# Nanobody designs against a predicted esterase from Eubacteriales

The target is a predicted esterase from Eubacteriales.

Target sequence: MIMEHEYRLEVRGYELDSFGHVNNAVYLNYLEAARWDLCSKLNLTDYNESNELFIVVIETNIKYIRELKLFDKVLIKTELTYEDDYLIFKHNIYNEVTKRKASVAKSKMVLVSKQRIIYEIPQFIKDKLDICAYG

Starting nanobody, numbered sequentially along the chain: QVQLVESGGGLVQAGGSLRLSCAASGFTDSKYYTWWYRQAPGKEREWVAAISSSGDVTWYADSVKGRFTISRDNAKNTVYLQMNSLKPEDTAVYYCNVKKPISPTTAESYWGQGTQVTVSA

Predicted complex (target, then binder):
């Protein structure tokens, strides 16, 4: 793959549950941060703004494999593919120091207008994703 | 039969420019993606640039962004790599790779034999 998207963050104190581990819901926030970064780098964020479009989540599946703790260095690897009008984000979340997988997730998303009408994925995005996938 | 021929390589001093060509023959249309890769001696092959079939989408490795420009002339079935502000670390054999999608998950892949680029200090 020509470009594998990586997003890095460090676990902060307010993200922890009473056991000192990252709260399960916070993992979704980590996924969202990674998606924003990737979509910005693809220029999809600018395209959506210019065309009054929004990217919305249809479904997210997440598996919790290992805990993350305060100050852990988190690496999120994201692969983006598409199927019809759906953008398919596959995420692997790692503790970067131990190299162990903390979570795996898959999000299915669509582009919509203000009126919630589903829009096709623009060709320039399809081309970028094809270039990455076949490269 | 599909063939890809790279040309335009050579010896150039740092700061100079070269234009590589990847001429494709044997395709029935221009609906294929093209990548440039390079490989220096003793190193792994690395991606340099890519272009969509229309030419509307281009993408570059960070190491060459702003210095290299990929373009295509579909009338000639040729993809170009304009390399400006060349550095000694750009020294490598440059390969073009063409992939033509057959299905949503499968593409035919073709490689050229490469063209040598040498940048002297």
């Amino acid at each position: 793959m020509i470009m594998e998207h990586e997003y890095r963050l460090e676990v902060r104190g307010y993200e922890l549950d009473s056991f000192g581990h990252v709260n399960n819901a916070v993992y979704l926030n980590y996924l969202e941060a990674a998606r924003w970064d990737l979509c910005s780098k693809l220029n999809l964020t600018d395209y959506n703004e210019s065309n009054e479009l929004f990217i919305v989540v249809i479904e997210t599946n997440i598996k919790y494999i290992r805990e993350l703790k305060l100050f852990d260095k988190v690496l999120i690897k994201t692969e983006l593919t598409y199927e019809d009008d759906y953008l398919i984000f596959k995420h692997n979340i790692y503790n970067e120091v131990t190299k162990r997988k903390a979570s795996v997730a898959k999000s299915k998303m669509v582009l919509v207008s203000k009126q919630r009408i589903i829009y096709e994925i623009p060709q320039f995005i399809k081309d970028k994703l094809d270039i990455c996938a076949y490269g | 039969q599909v063939q890809l021929v790279e040309s335009g390589g050579g010896l150039v001093q740092a700061g100079g420019s070269l234009r590589l060509s990847c001429a494709a023959s044997g395709f029935t249309d221009s609906k294929y993606y093209t990548w440039w890769y390079r490989q220096a001696p003793g190193k792994e092959r690395e991606w340099v640039a890519a272009i969509s079939s229309s030419g509307d989408v281009t993408w570059y490795a960070d190491s060459v962004k702003g210095r290299f420009t990929i373009s295509r002339d579909n009338a000639k079935n040729t993809v170009y790599l304009q390399m400006n502000s060349l550095k000694p670390e750009d020294t490598a054999v440059y390969y073009c790779n063409v992939k033509k999608p057959i299905s949503p998950t499968t593409a035919e892949s073709y490689w050229g034999q490469g063209t040598q680029v040498t940048v002297s200090a």

All structures and outcomes here come from computation, and none has been measured in an experiment.

## Design 1: positions 35 and 101

Changing the nanobody's W to F at position 35 and P to V at position 101 gives a design that outperforms the start in silico. In CDR1, F35 keeps the tryptophan's packing against target I131, Y134 and G135, but gives up target I2 and, lacking the indole NH, a hydrogen bond to the I131 backbone. In CDR3, V101 rests on target Y134 as proline does.

Elsewhere, binder K31 gains a salt bridge to target D130, binder Y33 reaches target Y134, and binder V57 loses target K128. The smaller ring may let CDR1 settle differently, though neither change can be credited alone. This becomes the working design.

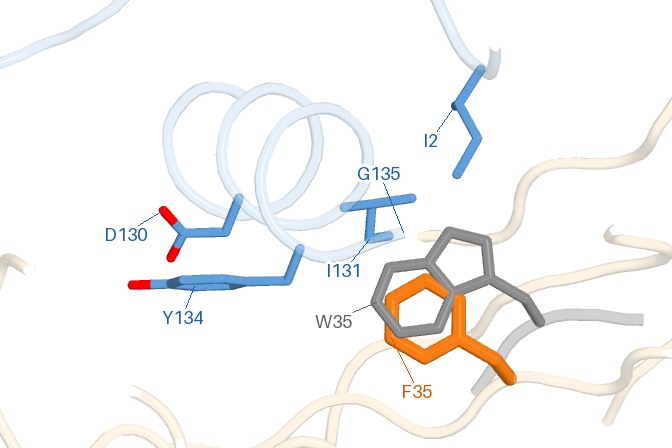
W to F at position 35, with the old side chain gray, the new one orange, and target I2, D130, I131, Y134 and G135 blue. Dashes in these pictures mark polar contacts in a single prediction; the text follows the consensus of the predictions, so the two can differ.

## Design 2: position 101

With V to L at position 101, the nanobody performs about level with the working design in silico. Either side chain lies against target Y134, while binder Y33 loses its contact with that ring. The extra carbon seems to bring no net benefit, so valine stays.

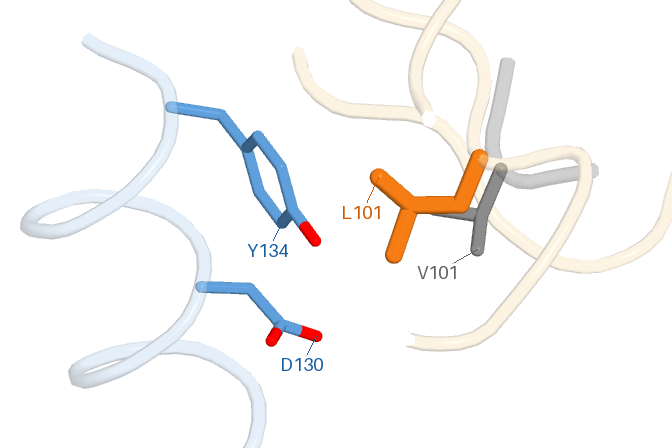
V to L at position 101, beside target D130 and Y134.

## Design 3: positions 104 and 107

Together, P to W at position 104 and A to S at position 107 underperform the working design by a wide margin in silico. Before the change, these CDR3 residues both meet target Y134, P104 only glancingly. Afterwards the nanobody cannot be placed reliably, so there are no new contacts to read. Losing proline's rigidity, adding bulk or putting a hydroxyl at a packing contact could each be responsible. Both changes are dropped.

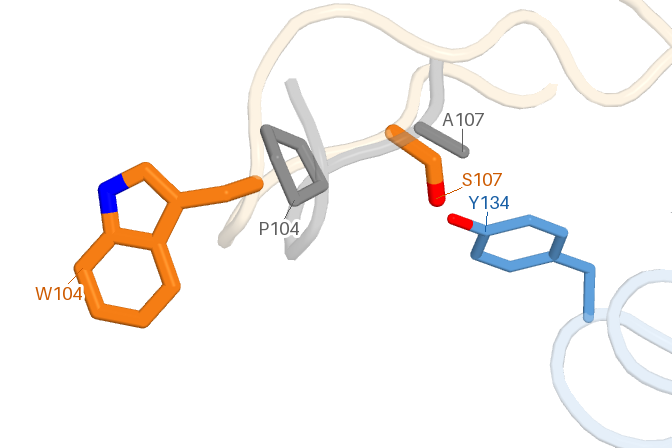
P to W at position 104 and A to S at position 107, overlaid on the earlier pose near target Y134.

## Design 4: position 57

The change of V to F at position 57 heavily underperforms in silico. This CDR2 valine sits against F124 and D127 on the target's helix, and the phenylalanine version has no dependable pose. An aromatic partner for target F124 looks plausible, but the site may not accommodate a ring. Valine is kept.

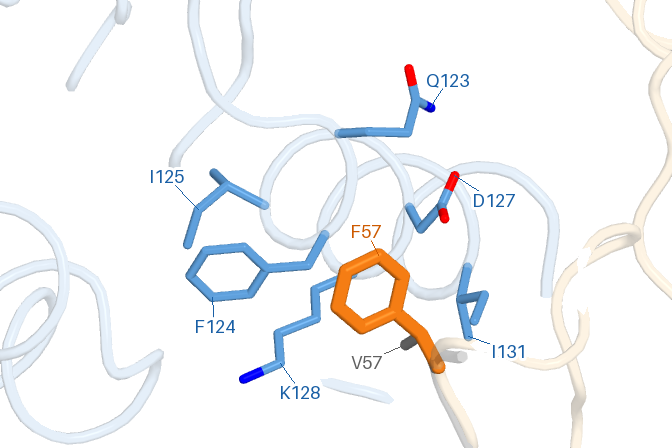
V to F at position 57, superposed on the earlier pose with target F124, D127, K128 and I131.

## Design 5: position 52

In silico, S to K at position 52 greatly underperforms the working design. The small CDR2 serine lies against target D127. Lysine could in principle pair with that carboxylate, yet no convincing complex emerges, perhaps because its long chain does not fit so close to the helix. Serine remains.

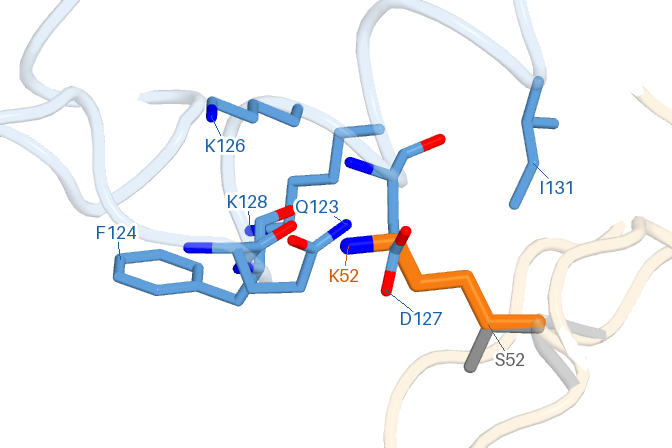
S to K at position 52, laid onto the earlier pose among target F124, K126, D127 and K128.

## Design 6: position 57

A design carrying V to I at position 57 falls far behind, underperforming the working design in silico. Isoleucine touches target F124 and D127 just as valine does, so the contacts do not explain the loss. Taken with the phenylalanine result, it suggests little tolerance for extra bulk here, and V57 stays.

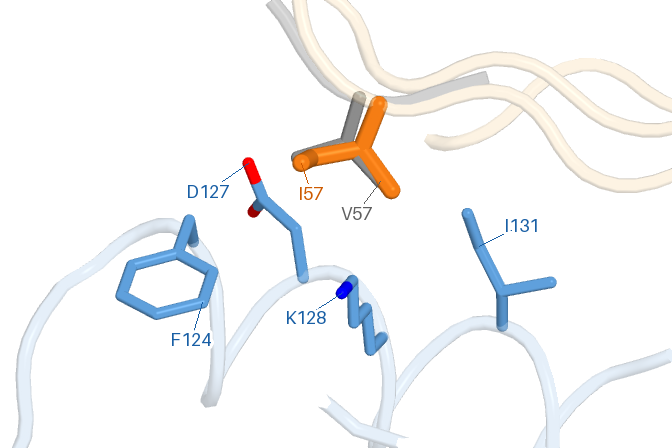
V to I at position 57, with target F124, D127, K128 and I131.

## Design 7: positions 33 and 101

Pairing Y to N at position 33 with V to P at position 101 underperforms severely in silico. In CDR1, Y33 hydrogen-bonds to target D127 and D130 and packs against them as well as I131 and Y134, while binder V101 also touches Y134. The variant's placement is uncertain. Asparagine probably lacks the reach and surface to replace tyrosine, although the return to proline may contribute. Neither change is kept.

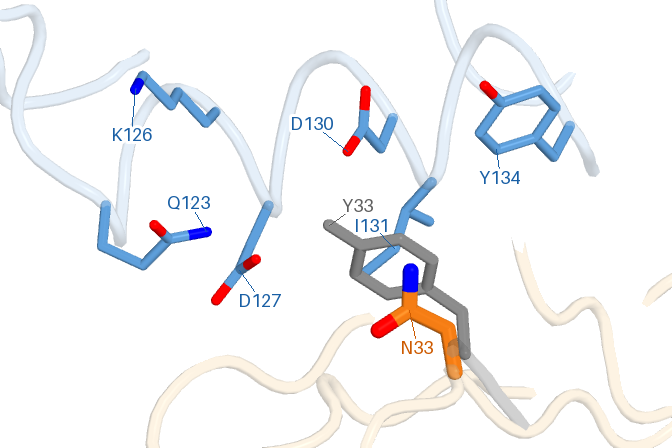
Y to N at position 33, overlaid on the earlier pose with target D127, D130, I131 and Y134.

## Design 8: positions 35 and 101

Here the changes are F to L at position 35 and V to L at position 101, and the result strongly underperforms in silico. The working design has F35 against target I131, Y134 and G135 and V101 against Y134, whereas this variant finds no clear docking position. Since L101 alone makes little difference, suspicion falls on L35, which is hydrophobic but lacks a flat aromatic face. The working design stands.

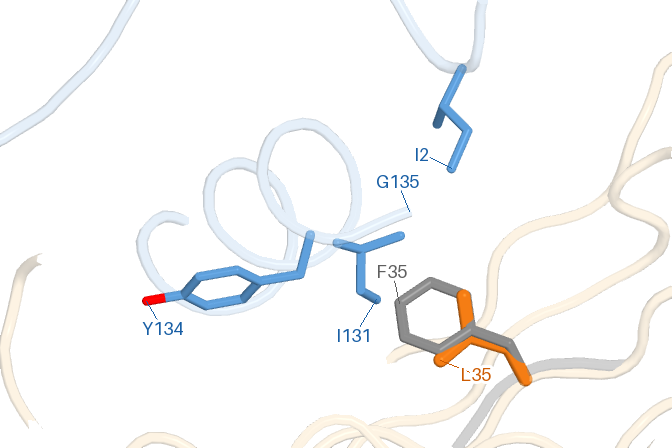
F to L at position 35, placed on the earlier pose beside target I2, I131, Y134 and G135.

## Design 9: position 35

On its own, F to T at position 35 underperforms the working design by a large margin in silico. No trustworthy pose remains. Threonine is short and partly polar, and presumably cannot cover the surface that phenylalanine occupies on target I131, Y134 and G135. F35 is retained.

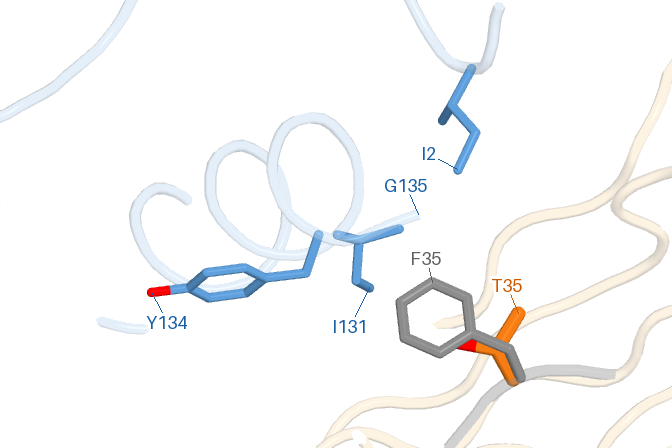
F to T at position 35, superposed on the earlier pose with target I2, I131, Y134 and G135.

## Design 10: position 99

When the change is K to Y at position 99, the design sharply underperforms in silico. This CDR3 lysine lies along target Y134 and hydrogen-bonds to its backbone; with tyrosine, the complex is no longer modelled with confidence. A flexible chain ending in a donor can probably do both jobs in a way that a rigid ring cannot. Lysine stays.

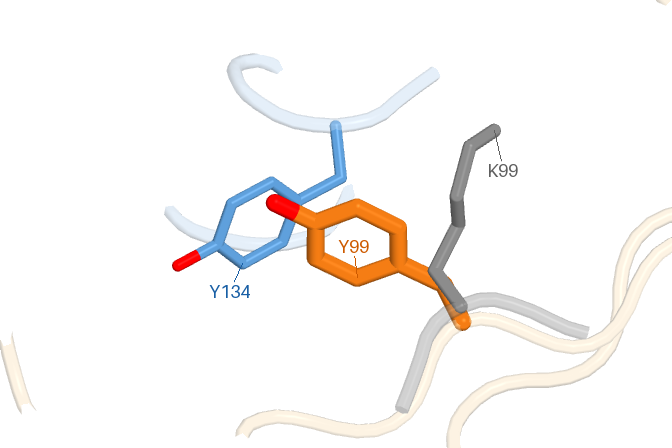
K to Y at position 99, laid onto the earlier pose next to target Y134.

## Design 11: positions 50 and 107

The combination of A to K at position 50 and A to Q at position 107 greatly underperforms in silico. A50 in CDR2 meets target I131, and A107 in CDR3 meets target Y134. The variant cannot be positioned with any certainty. Long polar side chains seem ill suited to these close hydrophobic contacts, but their effects cannot be separated, and both alanines remain.

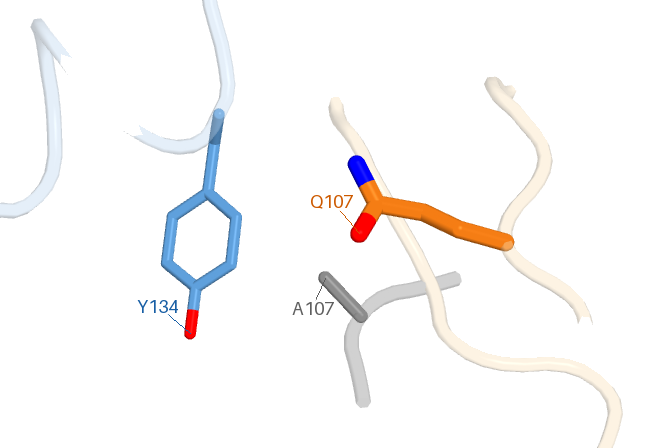
A to Q at position 107, overlaid on the earlier pose by target Y134.

## Design 12: position 59

With W to M at position 59, the nanobody outperforms the working design in silico. The CDR2 tryptophan contacts target M3, L42, K128 and C132. Methionine keeps M3 and K128, lets go of L42 and C132, and picks up I131. Its flexible, nonpolar chain may follow the helix surface more closely than the broad indole can. M59 joins F35 and V101 in the new working design.

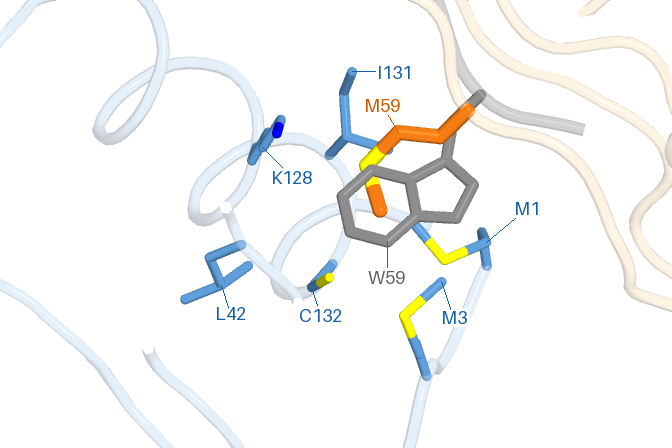
W to M at position 59, among target M3, L42, K128, I131 and C132.

## Design 13: position 33

Changing Y to G at position 33 yields a design that underperforms the new working design drastically in silico. It has no reliable pose. Glycine removes both the hydroxyl that bonds to target D127 and D130 and the ring that covers I131 and Y134, and it may loosen CDR1 too. This single change isolates the importance of Y33, which is kept.

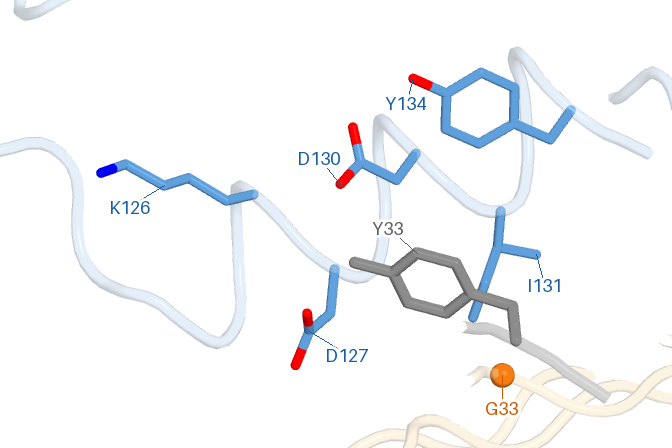
Y to G at position 33, placed on the earlier pose with target D127, D130, I131 and Y134.

## Design 14: positions 33 and 57

In silico, Y to K at position 33 together with V to E at position 57 heavily underperforms. The binding mode is left unresolved. Lysine might complement target D127 and D130, but is unlikely to reproduce tyrosine's packing on I131 and Y134. Glutamate, meanwhile, would bring a negative charge to where valine meets target F124 and the acidic D127. Either could account for the loss, and neither is adopted.

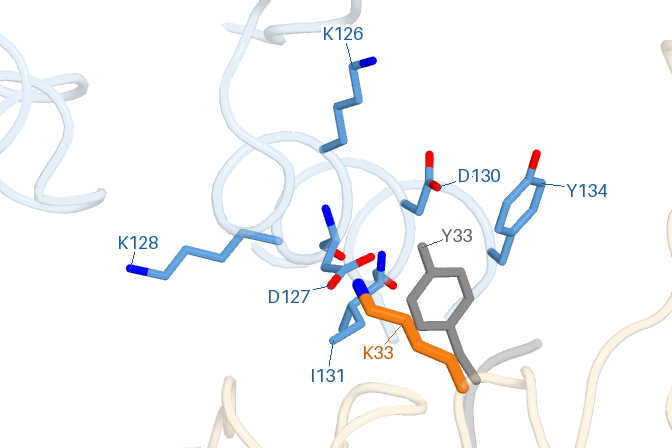
Y to K at position 33, superposed on the earlier pose near target D127, D130, I131 and Y134.

## Design 15: positions 99 and 104

A design with K to Y at position 99 and P to W at position 104 underperforms by a wide margin in silico. In the working design, K99 packs against target Y134 and bonds to its backbone, while the backbone of P104 hydrogen-bonds to the same residue. The variant gives no credible complex. Y99 is already damaging alone, so this says little about W104. Both are set aside.

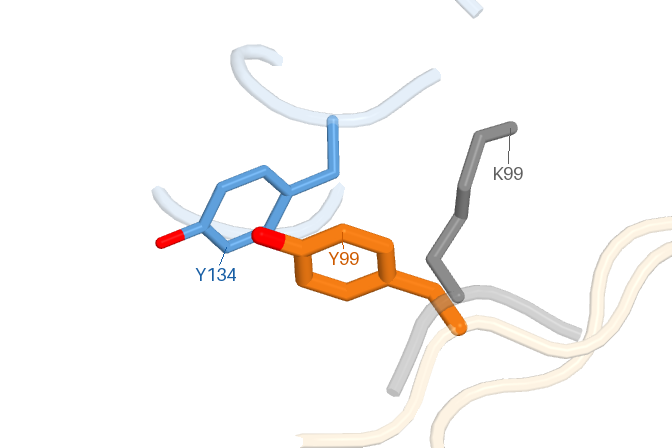
K to Y at position 99, shown on the earlier pose with target Y134.

## Design 16: positions 33 and 50

Combining Y to S at position 33 with A to V at position 50 severely underperforms the working design in silico. Its contacts cannot be assigned reliably. Serine retains a hydroxyl, but is probably too short to reach target D127 and D130 as tyrosine does, and valine may crowd target I131 where alanine fits. Losing Y33 could be enough, so the cost of V50 is unknown. Neither is carried forward.

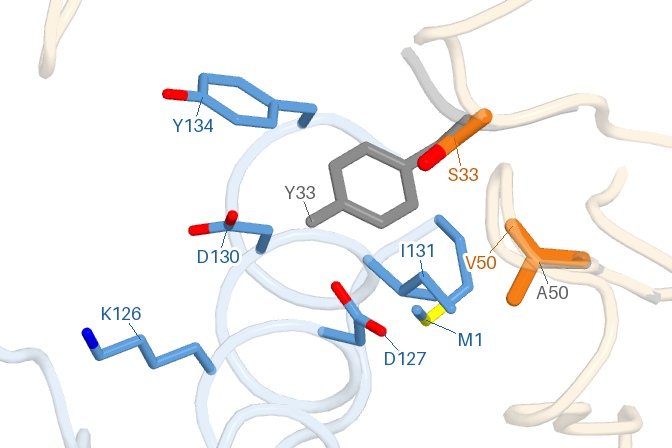
Y to S at position 33 and A to V at position 50, overlaid on the earlier pose with target D127, D130, I131 and Y134.

## Design 17: positions 50 and 52

With A to N at position 50 and S to G at position 52, the design strongly underperforms in silico. The original CDR2 residues touch target I131 and D127 respectively, and the variant has no well-defined placement. Asparagine would set a polar amide against a hydrophobic side chain, while glycine trims a contact and frees the backbone. Which matters more is unclear, and the working design is unchanged.

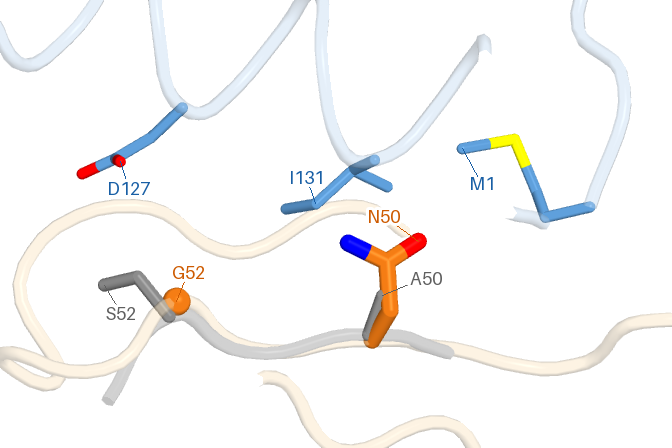
A to N at position 50 and S to G at position 52, laid onto the earlier pose with target M1, D127 and I131.

## The resulting nanobody

The best overall is design 12, carrying W to F at position 35, W to M at position 59 and P to V at position 101. It far outperforms the starting nanobody in silico, and its interface is predicted with confidence.

Final sequence: QVQLVESGGGLVQAGGSLRLSCAASGFTDSKYYTFWYRQAPGKEREWVAAISSSGDVTMYADSVKGRFTISRDNAKNTVYLQMNSLKPEDTAVYYCNVKKVISPTTAESYWGQGTQVTVSA

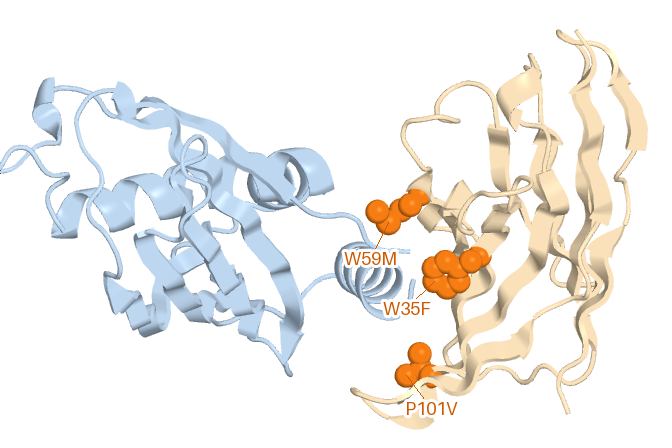
The whole final complex, with the target pale blue, the binder pale orange and the side chains that differ from the start as orange spheres.

## What this target wants from a binder

The predictions favor a binder that covers the target's C-terminal helix, packing around I131 and Y134 while offering polar partners to D127 and D130. Binder Y33 does both jobs with its ring and hydroxyl. Nearby, binder K31 forms a salt bridge with target D130 and a hydrogen bond to target Y82.

For the hydrophobic surface, the favored binder has a phenyl ring at position 35 and a flexible methionine at 59, with framework W47 resting on target M1. Its CDR3 surrounds target Y134, using lysine at 99 for packing and a backbone hydrogen bond, valine or leucine at 101, proline at 104 and alanine at 107. In CDR2, the models prefer the compact A50, S52 and V57 against the helix.

The predictions argue against removing the ring at 33 or 35, putting tyrosine at 99, or enlarging 52 or 57, even by a single carbon at 57. Larger residues at 50, 104 and 107 also look risky, although they appear only in paired changes. Shape seems to count for more than simple charge matching here, since a lysine introduced beside a target aspartate is no guarantee of better predicted binding.